# Side-chain requirements of a nanobody directed at a DUF3630 family protein

An exposed β-strand poses a twofold chemical problem for a binder. Its backbone groups must trade water for well-aligned hydrogen-bond partners, while the side chains around it, some hydrophobic and some charged, each need a suitable neighbor. The site considered here, on a bacterial DUF3630 family protein, combined such a strand with an adjacent helix and loop.

Target sequence: MSGLKNILFSDKPGKPLEVDICAVPGWDGFDKLIQFLKNEYSVEIINCIDGPDARRWTLKAEGQEFELRHEDPYGNSLVAPTSASESIVRKIALDLEKRLAHLR

Starting nanobody sequence: QVQLQESGGGLVQPGGSLRLSCAASGSVSSDDSMGWYRQTPGNQRELVATIIGGVEIEYADSLKGRFTISRENAENTVYLQMNSLKPEDTAIYYCKYEKENRYGANVQYWGQGTQVTVSS

Structure prediction before any mutation:
């Protein structure tokens, strides 16, 4: 059994909820995650900032804004910038965890 | 899918000049927006100049014609000519490229920046 998790939650007091999508790394993985979010959650794309080694896209689903981020060399993550957006981020993260588990 | 390469920064004495360059590659068009921003430690990035399609130019008011942005017609390269440099112009200068993506949203691409230091 692999010791690596597909999804890793960072749920520290005083910090925004951050969920690392460990199984979908890289710049191209970010694009696949965007397509997944558009297809399955009909996300509205609010803002897109791409740098040389990072991306930060603001998305909206179910009335809440959240972010998909990429940072070299760490990978891709979902971020809930406010407590109001935590539920949609957790919902998406658990959905991804279930789907990625079925790909084993 | 735009990569930016800035160059031309360095150390210069007050009153001197520098010319910054930003080469854009990838999915680029001469009709897209390009520009320069600058940032000092502890402050937000501030506009220096933008150019759309080679003709639609905007400058930060405070620069009073000391800086000139230009774009080569056949190139996806934008230049910033900086004259009469002052110590307060010391900053990291960033190239920005902005275009509409396939989802209809604007995407801002940023370079890694080039340091300009004006000091005697």
């Amino acid at each position: 059994m692999s010791g690596l998790k597909n999804i890793l939650f960072s749920d520290k007091p005083g910090k925004p909820l951050e969920v690392d999508i460990c199984a979908v790394p890289g710049w191209d993985g970010f694009d696949k995650l965007i397509q997944f979010l558009k297809n399955e959650y009909s996300v509205e794309i609010i803002n897109c900032i791409d740098g040389p080694d990072a991306r930060r896209w603001t998305l909206k689903a179910e009335g809440q804004e959240f972010e998909l981020r990429h940072e070299d060399p760490y990978g891709n993550s979902l971020v809930a910038p406010t407590s109001a957006s935590e539920s949609i981020v957790r919902k998406i993260a658990l959905d991804l965890e279930k789907r990625l588990a079925h790909l084993r | 899918q735009v990569q930016l390469q800035e160059s031309g920064g360095g150390l210069v004495q007050p009153g001197g000049s520098l010319r910054l360059s930003c080469a854009a590659s990838g999915s680029v068009s001469s009709d897209d927006s390009m520009g320069w921003y600058r940032q000092t430690p502890g402050n937000q990035r501030e506009l220096v100049a933008t150019i759309i399609g080679g003709v639609e130019i905007e400058y930060a008011d405070s620069l009073k014609g000391r800086f000139t942005i230009s774009r080569e017609n056949a190139e996806n390269t934008v230049y910033l000519q900086m004259n009469s440099l002052k110590p307060e112009d010391t900053a990291i200068y960033y190239c920005k490229y902005e275009k509409e993506n396939r989802y209809g949203a604007n995407v801002q691409y940023w370079g890694q920046g080039t340091q300009v230091t004006v000091s005697s």

Residues were numbered sequentially along each chain, not by an antibody scheme. However plausible, all structures and binding effects described here were computed, not measured.

In the starting model, the nanobody's third complementarity-determining region (CDR3) ran along the target strand. Binder Gln108 formed backbone hydrogen bonds with target Cys48 and Asp50, and framework Trp110 continued the pairing at Asp50. Binder Tyr103 lay against target Ile34, Lys38, Ile45 and Trp57 and hydrogen-bonded to Gln35. Binder Ala105, Val107 and Tyr109 rested along the strand, and framework Gln112 met target Pro52. This design was the first running best.

## 1. N101Y/N106W/V107F

The first mutant placed three aromatic residues in CDR3. Binder Asn101 had grazed target Cys48 and Trp57, binder Asn106 had grazed Cys48, and binder Val107 had rested on Cys48 and Asp50. The combination was computed to be highly unfavorable. No reliable bound arrangement emerged, so crowding was only a possible cause, and no single change could be blamed.

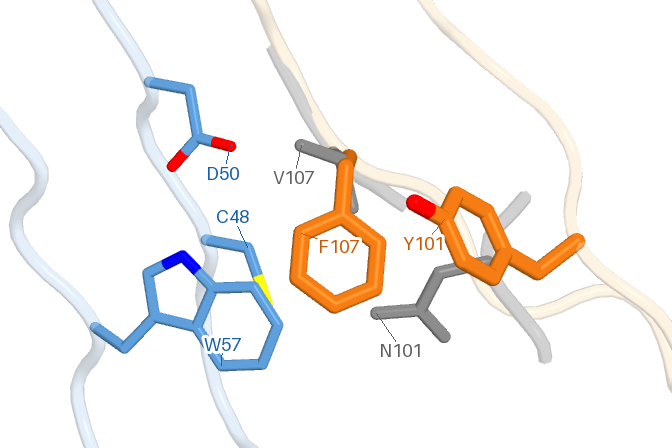
V107F and N101Y are overlaid on the earlier pose beside target Cys48, Asp50 and Trp57, with old side chains gray, new ones orange and target residues blue. Each close-up shows one of several predicted models, with close polar atoms joined by dashes; the text counts only contacts that most of the models share.

## 2. V107I

Binder Val107, in contact with target Cys48 and Asp50, was lengthened by one carbon. This was predicted to strengthen binding greatly, and the mutant became the running best. Ile107 lay against target Cys48 and Trp57, while binder Tyr103 lost its hydrogen bond to target Gln35. Reaching the indole of Trp57 probably buried enough nonpolar surface to outweigh that loss.

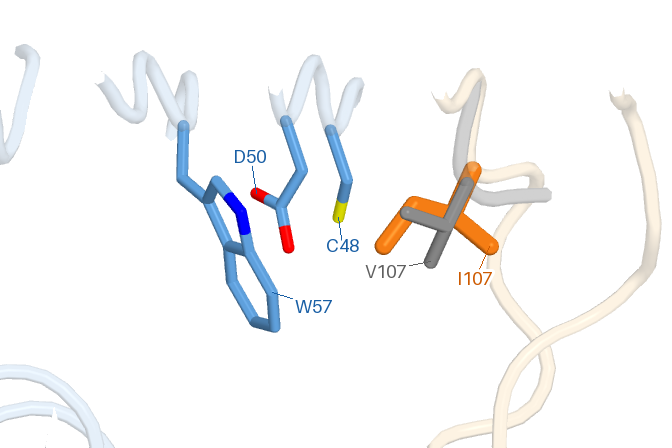
V107I is shown with target Cys48, Asp50 and Trp57.

## 3. N106D/I107T

Aspartate replaced binder Asn106, whose backbone now paired with target Cys48, and threonine replaced the isoleucine touching Cys48 and Trp57. The mutant was far inferior by the score. Thr107 contacted Cys48 and Asp50 but not Trp57, and Asp106 only brushed Cys48. Binder Trp110 and Gln112 lost their contacts, although binder Tyr103 and Gln108 gained hydrogen bonds to the target's Asp31 backbone and Asn47, respectively. These apparently could not offset the poorer packing and strand pairing.

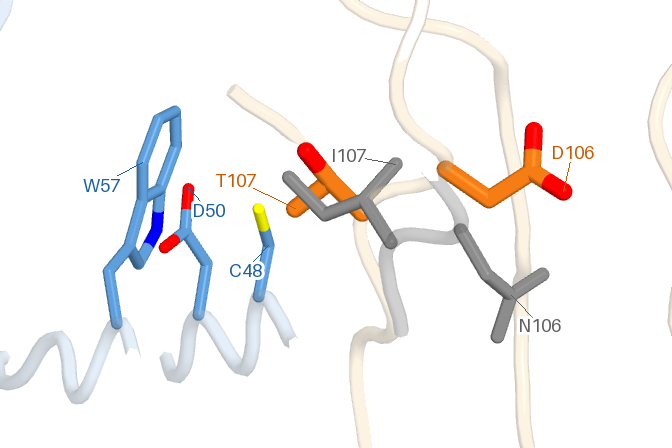
I107T and N106D appear beside target Cys48, Asp50 and Trp57.

## 4. S33D/N106E/I107H

Binder Asn106, paired with target Cys48, and Ile107, against Cys48 and Trp57, were changed along with CDR1 Ser33, which had no lasting contact. The result was a better predicted binder, and all three changes were carried forward. His107 touched Cys48, Trp57 and Asp50 and hydrogen-bonded to the last, while Glu106 kept the backbone pairing. Binder Gln108 gained contact with target Ile49, and binder Tyr103 left target Ile34. An imidazole can both pack and donate a hydrogen bond, which plausibly suited a site between an indole and a carboxylate, though its contribution was not isolated.

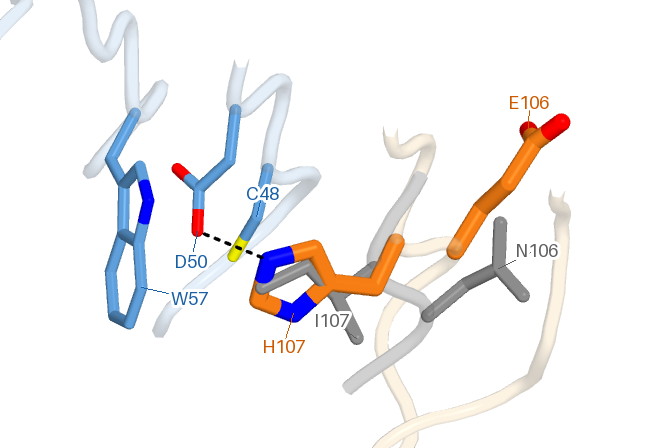
I107H and N106E are drawn with target Cys48, Asp50 and Trp57.

## 5. R102E/E106K

Two binder charges were reversed, at Arg102, which had no persistent contact, and at Glu106, whose backbone bonded to target Cys48. The pair was computed to be favorable and entered the running best. Glu102 remained out of steady contact and Lys106 kept the backbone bond, so the contacts did not explain the gain.

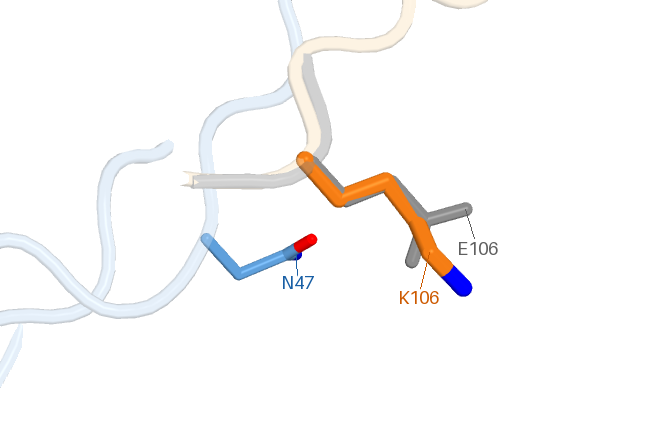
E106K is shown near target Asn47.

## 6. A105Q/K106R

Larger side chains replaced binder Ala105, which sat on target Ile45, and Lys106, which paired with target Cys48. Together they were predicted to weaken binding sharply. Gln105 still touched Ile45, but Arg106 lost the backbone bond and only grazed Cys48. Either change might have pulled the loop out of alignment with the strand.

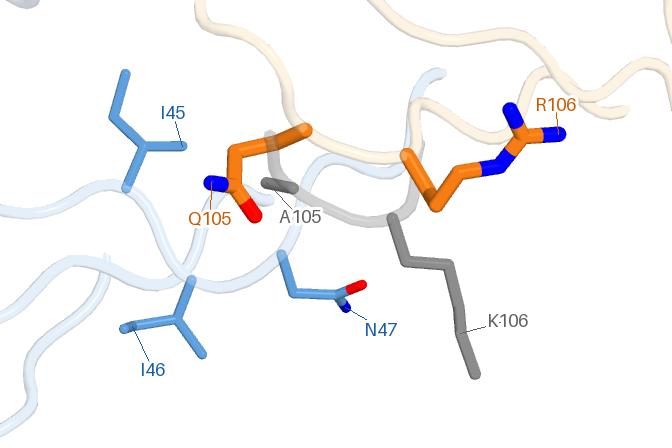
A105Q and K106R appear with target Ile45, Ile46 and Asn47.

## 7. Y109R

Binder Tyr109, which lay against target Asp50, became arginine. This gave a much poorer predicted binder. Arg109 retained the Asp50 contact and added a hydrogen bond to the backbone of target Gly51, so no lost contact accounted for the result. The cost of partly desolvating a charged group may have exceeded the value of the new bond.

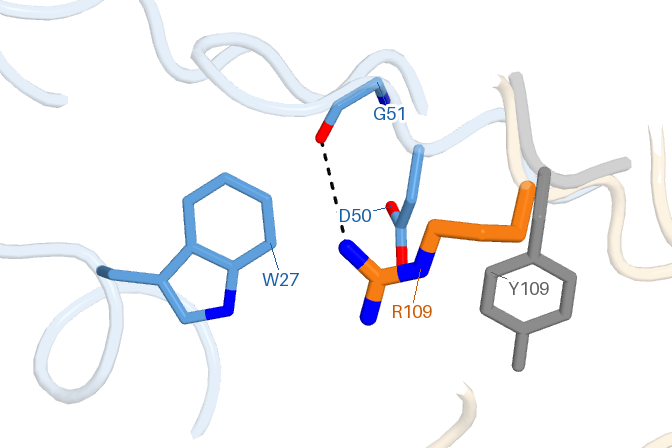
Y109R is drawn beside target Trp27, Asp50 and Gly51.

## 8. Y103S

Serine replaced binder Tyr103, which nestled against target Lys38, Ile45 and Trp57. By the score, the mutant was far inferior to the running best. Ser103 made only glancing contact with Ile45. Its short side chain presumably could not span the largely nonpolar surface between helix and sheet.

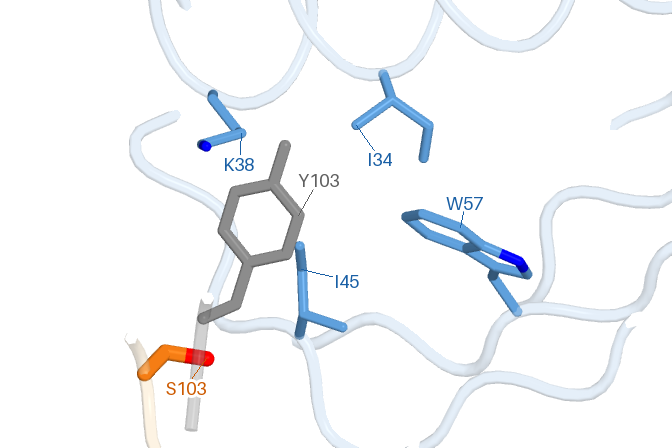
Y103S is shown among target Ile34, Lys38, Ile45 and Trp57.

## 9. Y103K

The same tyrosine, bridging target Lys38, Ile45 and Trp57, was changed to lysine. The change was computed to be strongly unfavorable. Lys103 found no stable contact, and binder Ala105 also parted from Ile45. A flexible cation was probably a poor match for a hydrophobic patch already bordered by a lysine.

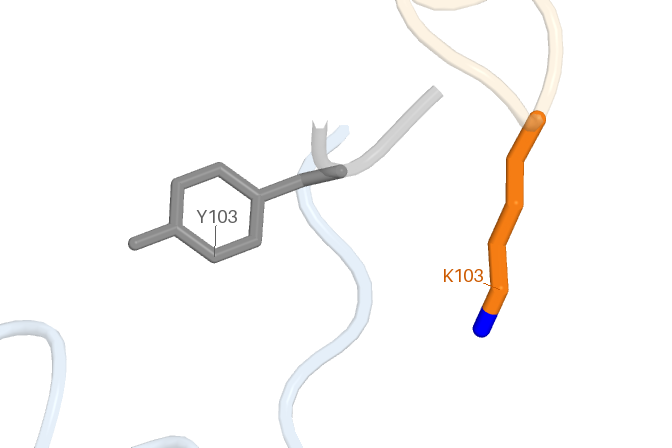
Y103K is shown with the earlier binder superposed on the new pose.

## 10. Y103M

Methionine took the place of binder Tyr103 and its contacts with target Lys38, Ile45 and Trp57. Predicted binding weakened greatly. Met103 did not settle on the target, suggesting that hydrophobicity alone was insufficient here.

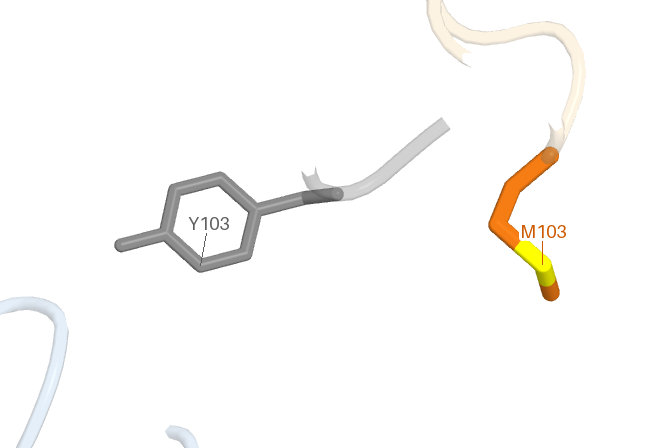
Y103M appears with the earlier binder overlaid on the new pose.

## 11. N101D

Binder Asn101, which only brushed target Cys48, became the similarly shaped aspartate. The mutant was a far poorer predicted binder. Asp101 had no steady contact, but so small a loss hardly explained so large an effect. An added negative charge beside binder Glu102 may have disturbed the loop.

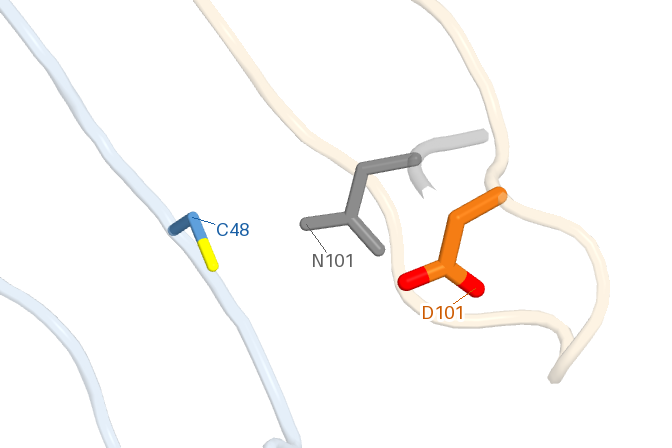
N101D is drawn with target Cys48.

## 12. A105N

An amide was added to binder Ala105, the residue resting on target Ile45. It was computed to be very unfavorable. Asn105 touched target Ile46 and, like binder Asn101, hydrogen-bonded to the Ile45 backbone. Binder Glu102 formed a salt bridge with target Lys38, and binder Tyr103 bonded to the backbone of target Val43. However, Tyr103 left Lys38 and Trp57, and binder His107 no longer packed against target Asp50. The loop seemed to have exchanged valuable packing for less useful polar contacts.

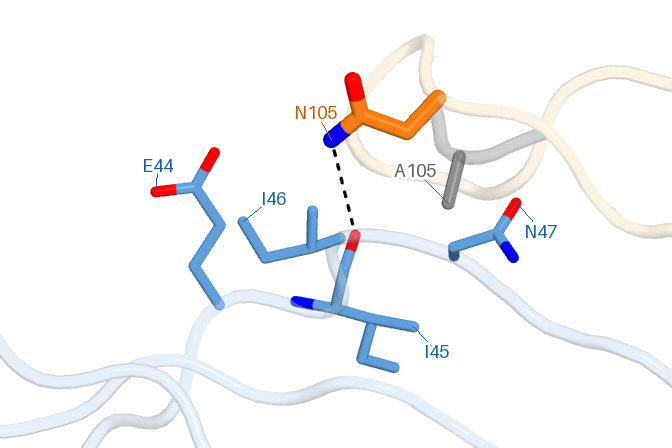
A105N is shown along target Glu44, Ile45, Ile46 and Asn47.

## 13. Y103Q

Glutamine was substituted for binder Tyr103 at the patch formed by target Lys38, Ile45 and Trp57. The score placed this mutant as markedly inferior. Gln103 held no lasting contact, so a neutral hydrogen-bonding group apparently could not stand in for the phenol ring.

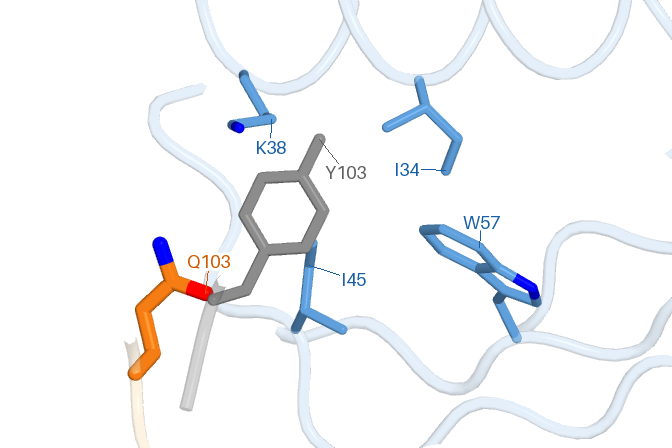
Y103Q appears with target Ile34, Lys38, Ile45 and Trp57.

## 14. Y103L/A105G

Two binder residues touching target Ile45 were changed: Ala105, and Tyr103, which also met target Lys38 and Trp57. The pair was predicted to weaken binding severely. The complex could not be modelled with confidence, leaving the new contacts unknown. Loss of the ring, the flexibility of glycine, or both could have been responsible.

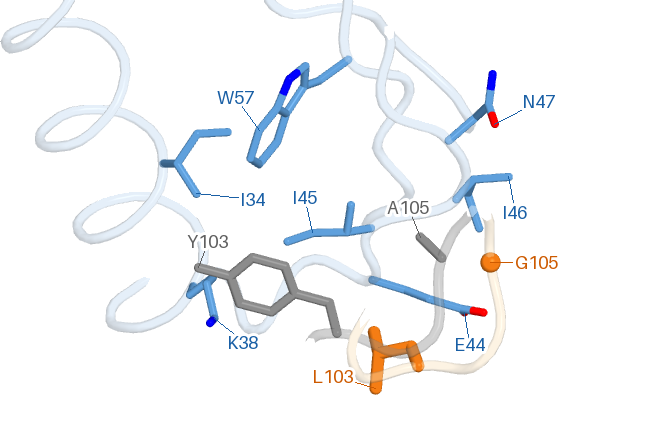
Y103L and A105G are drawn with target residues including Ile34, Lys38, Ile45 and Trp57.

## 15. N101P/Y103F

Proline replaced binder Asn101, which grazed target Cys48, and phenylalanine replaced Tyr103, which lay on target Lys38, Ile45 and Trp57. A much poorer predicted binder resulted. Neither new residue maintained a contact. Because proline could have reshaped the loop, this mutant did not establish whether the tyrosine hydroxyl was needed.

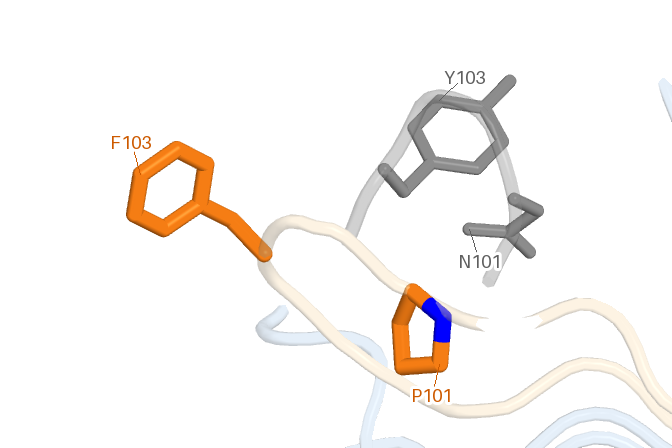
Y103F and N101P are shown with the earlier binder aligned to the new pose.

## 16. Y103E/Y109W

Two binder tyrosines were changed, Tyr103 on target Lys38, Ile45 and Trp57, and Tyr109 on target Asp50. The mutant was inferior by the score. Glu103 scarcely reached Ile45, Trp109 both touched and hydrogen-bonded to Asp50, and binder His107 lost its packing there. The penalty was smaller than in other mutants lacking Tyr103, but could not be apportioned between the two changes.

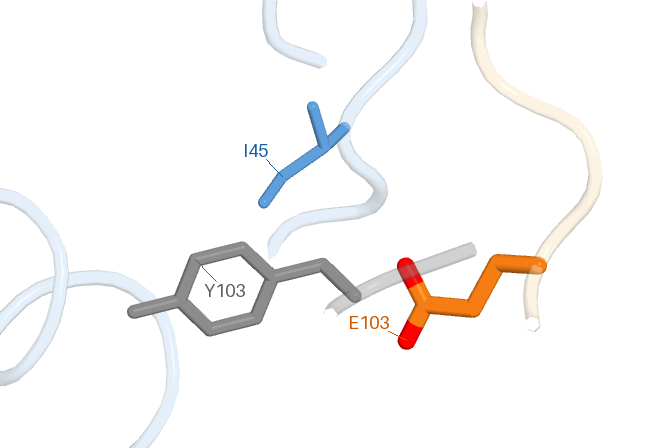
Y103E appears near target Ile45, with the earlier binder superposed on the new pose.

## 17. Y103R/K106S

Arginine replaced binder Tyr103 at target Lys38, Ile45 and Trp57, while serine replaced Lys106, the backbone partner of target Cys48. These changes were computed to be highly unfavorable. Ser106 preserved the pairing, whereas Arg103 had no stable contact. Loss of the tyrosine's packing was the likelier cause, although serine may have contributed.

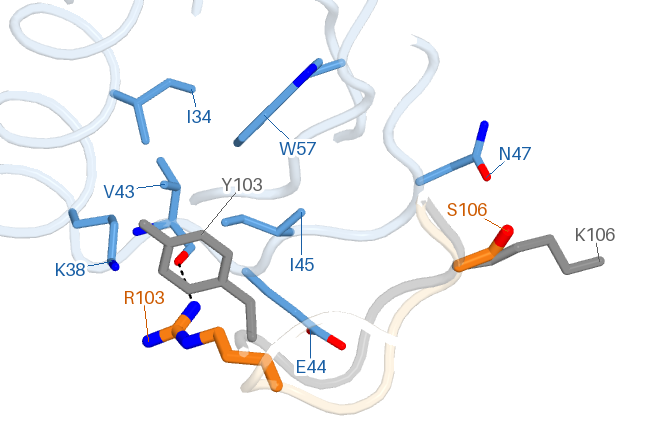
Y103R and K106S are shown with target residues including Lys38, Ile45, Asn47 and Trp57.

## 18. K106Y

Binder Lys106, bonded through its backbone to target Cys48, became tyrosine. The change was predicted to weaken binding. Tyr106 kept the same bond, leaving the decline unexplained by contacts; loss of the positive charge was one possibility.

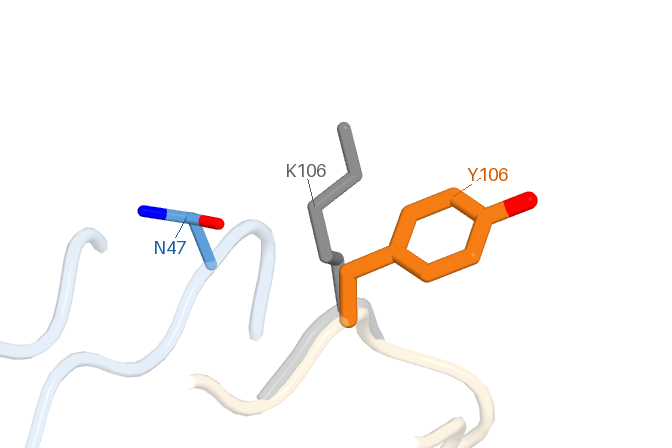
K106Y is drawn beside target Asn47.

## The best design and the preferences of the site

Mutant 5 was the best overall and a far better predicted binder than the starting nanobody, from which it differed by S33D/R102E/N106K/V107H. Its interface was modelled with confidence.

Final sequence: QVQLQESGGGLVQPGGSLRLSCAASGSVSSDDDMGWYRQTPGNQRELVATIIGGVEIEYADSLKGRFTISRENAENTVYLQMNSLKPEDTAIYYCKYEKENEYGAKHQYWGQGTQVTVSS

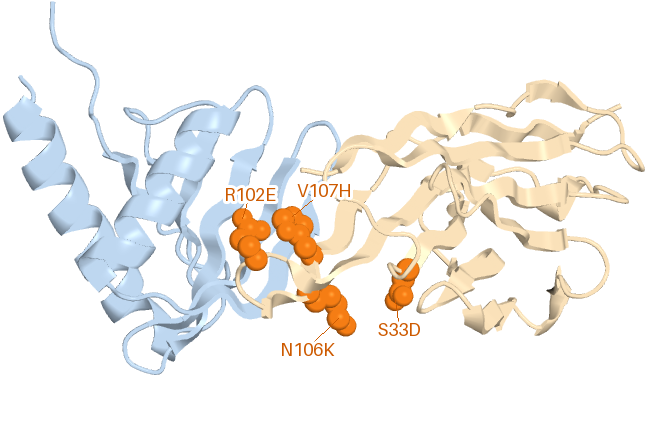
The final complex is shown with the target pale blue, the binder pale orange and side chains differing from the start as orange spheres.

The predictions favored a binder whose backbone at positions 106, 108 and 110 paired with target Cys48 and Asp50, flanked by well-fitted side chains. Binder position 107 did best with a residue that reached target Trp57: isoleucine or, in the best design, histidine, which also bonded to Asp50. At binder position 103 they favored tyrosine across target Lys38, Ile45 and Trp57, and every mutant lacking it was inferior. They also favored keeping the small binder Ala105 on target Ile45, binder Tyr109 on Asp50, and neutral Asn101, along with Lys106 accompanied by Glu102.

The predictions argued against small, flexible or charged replacements for Tyr103, larger amides at 105, aspartate at 101, arginine at 109 and the joint addition of aromatics at 101, 106 and 107. Extra hydrogen bonds or a salt bridge brought no net predicted benefit when they came at the expense of strand pairing or packing against target Trp57.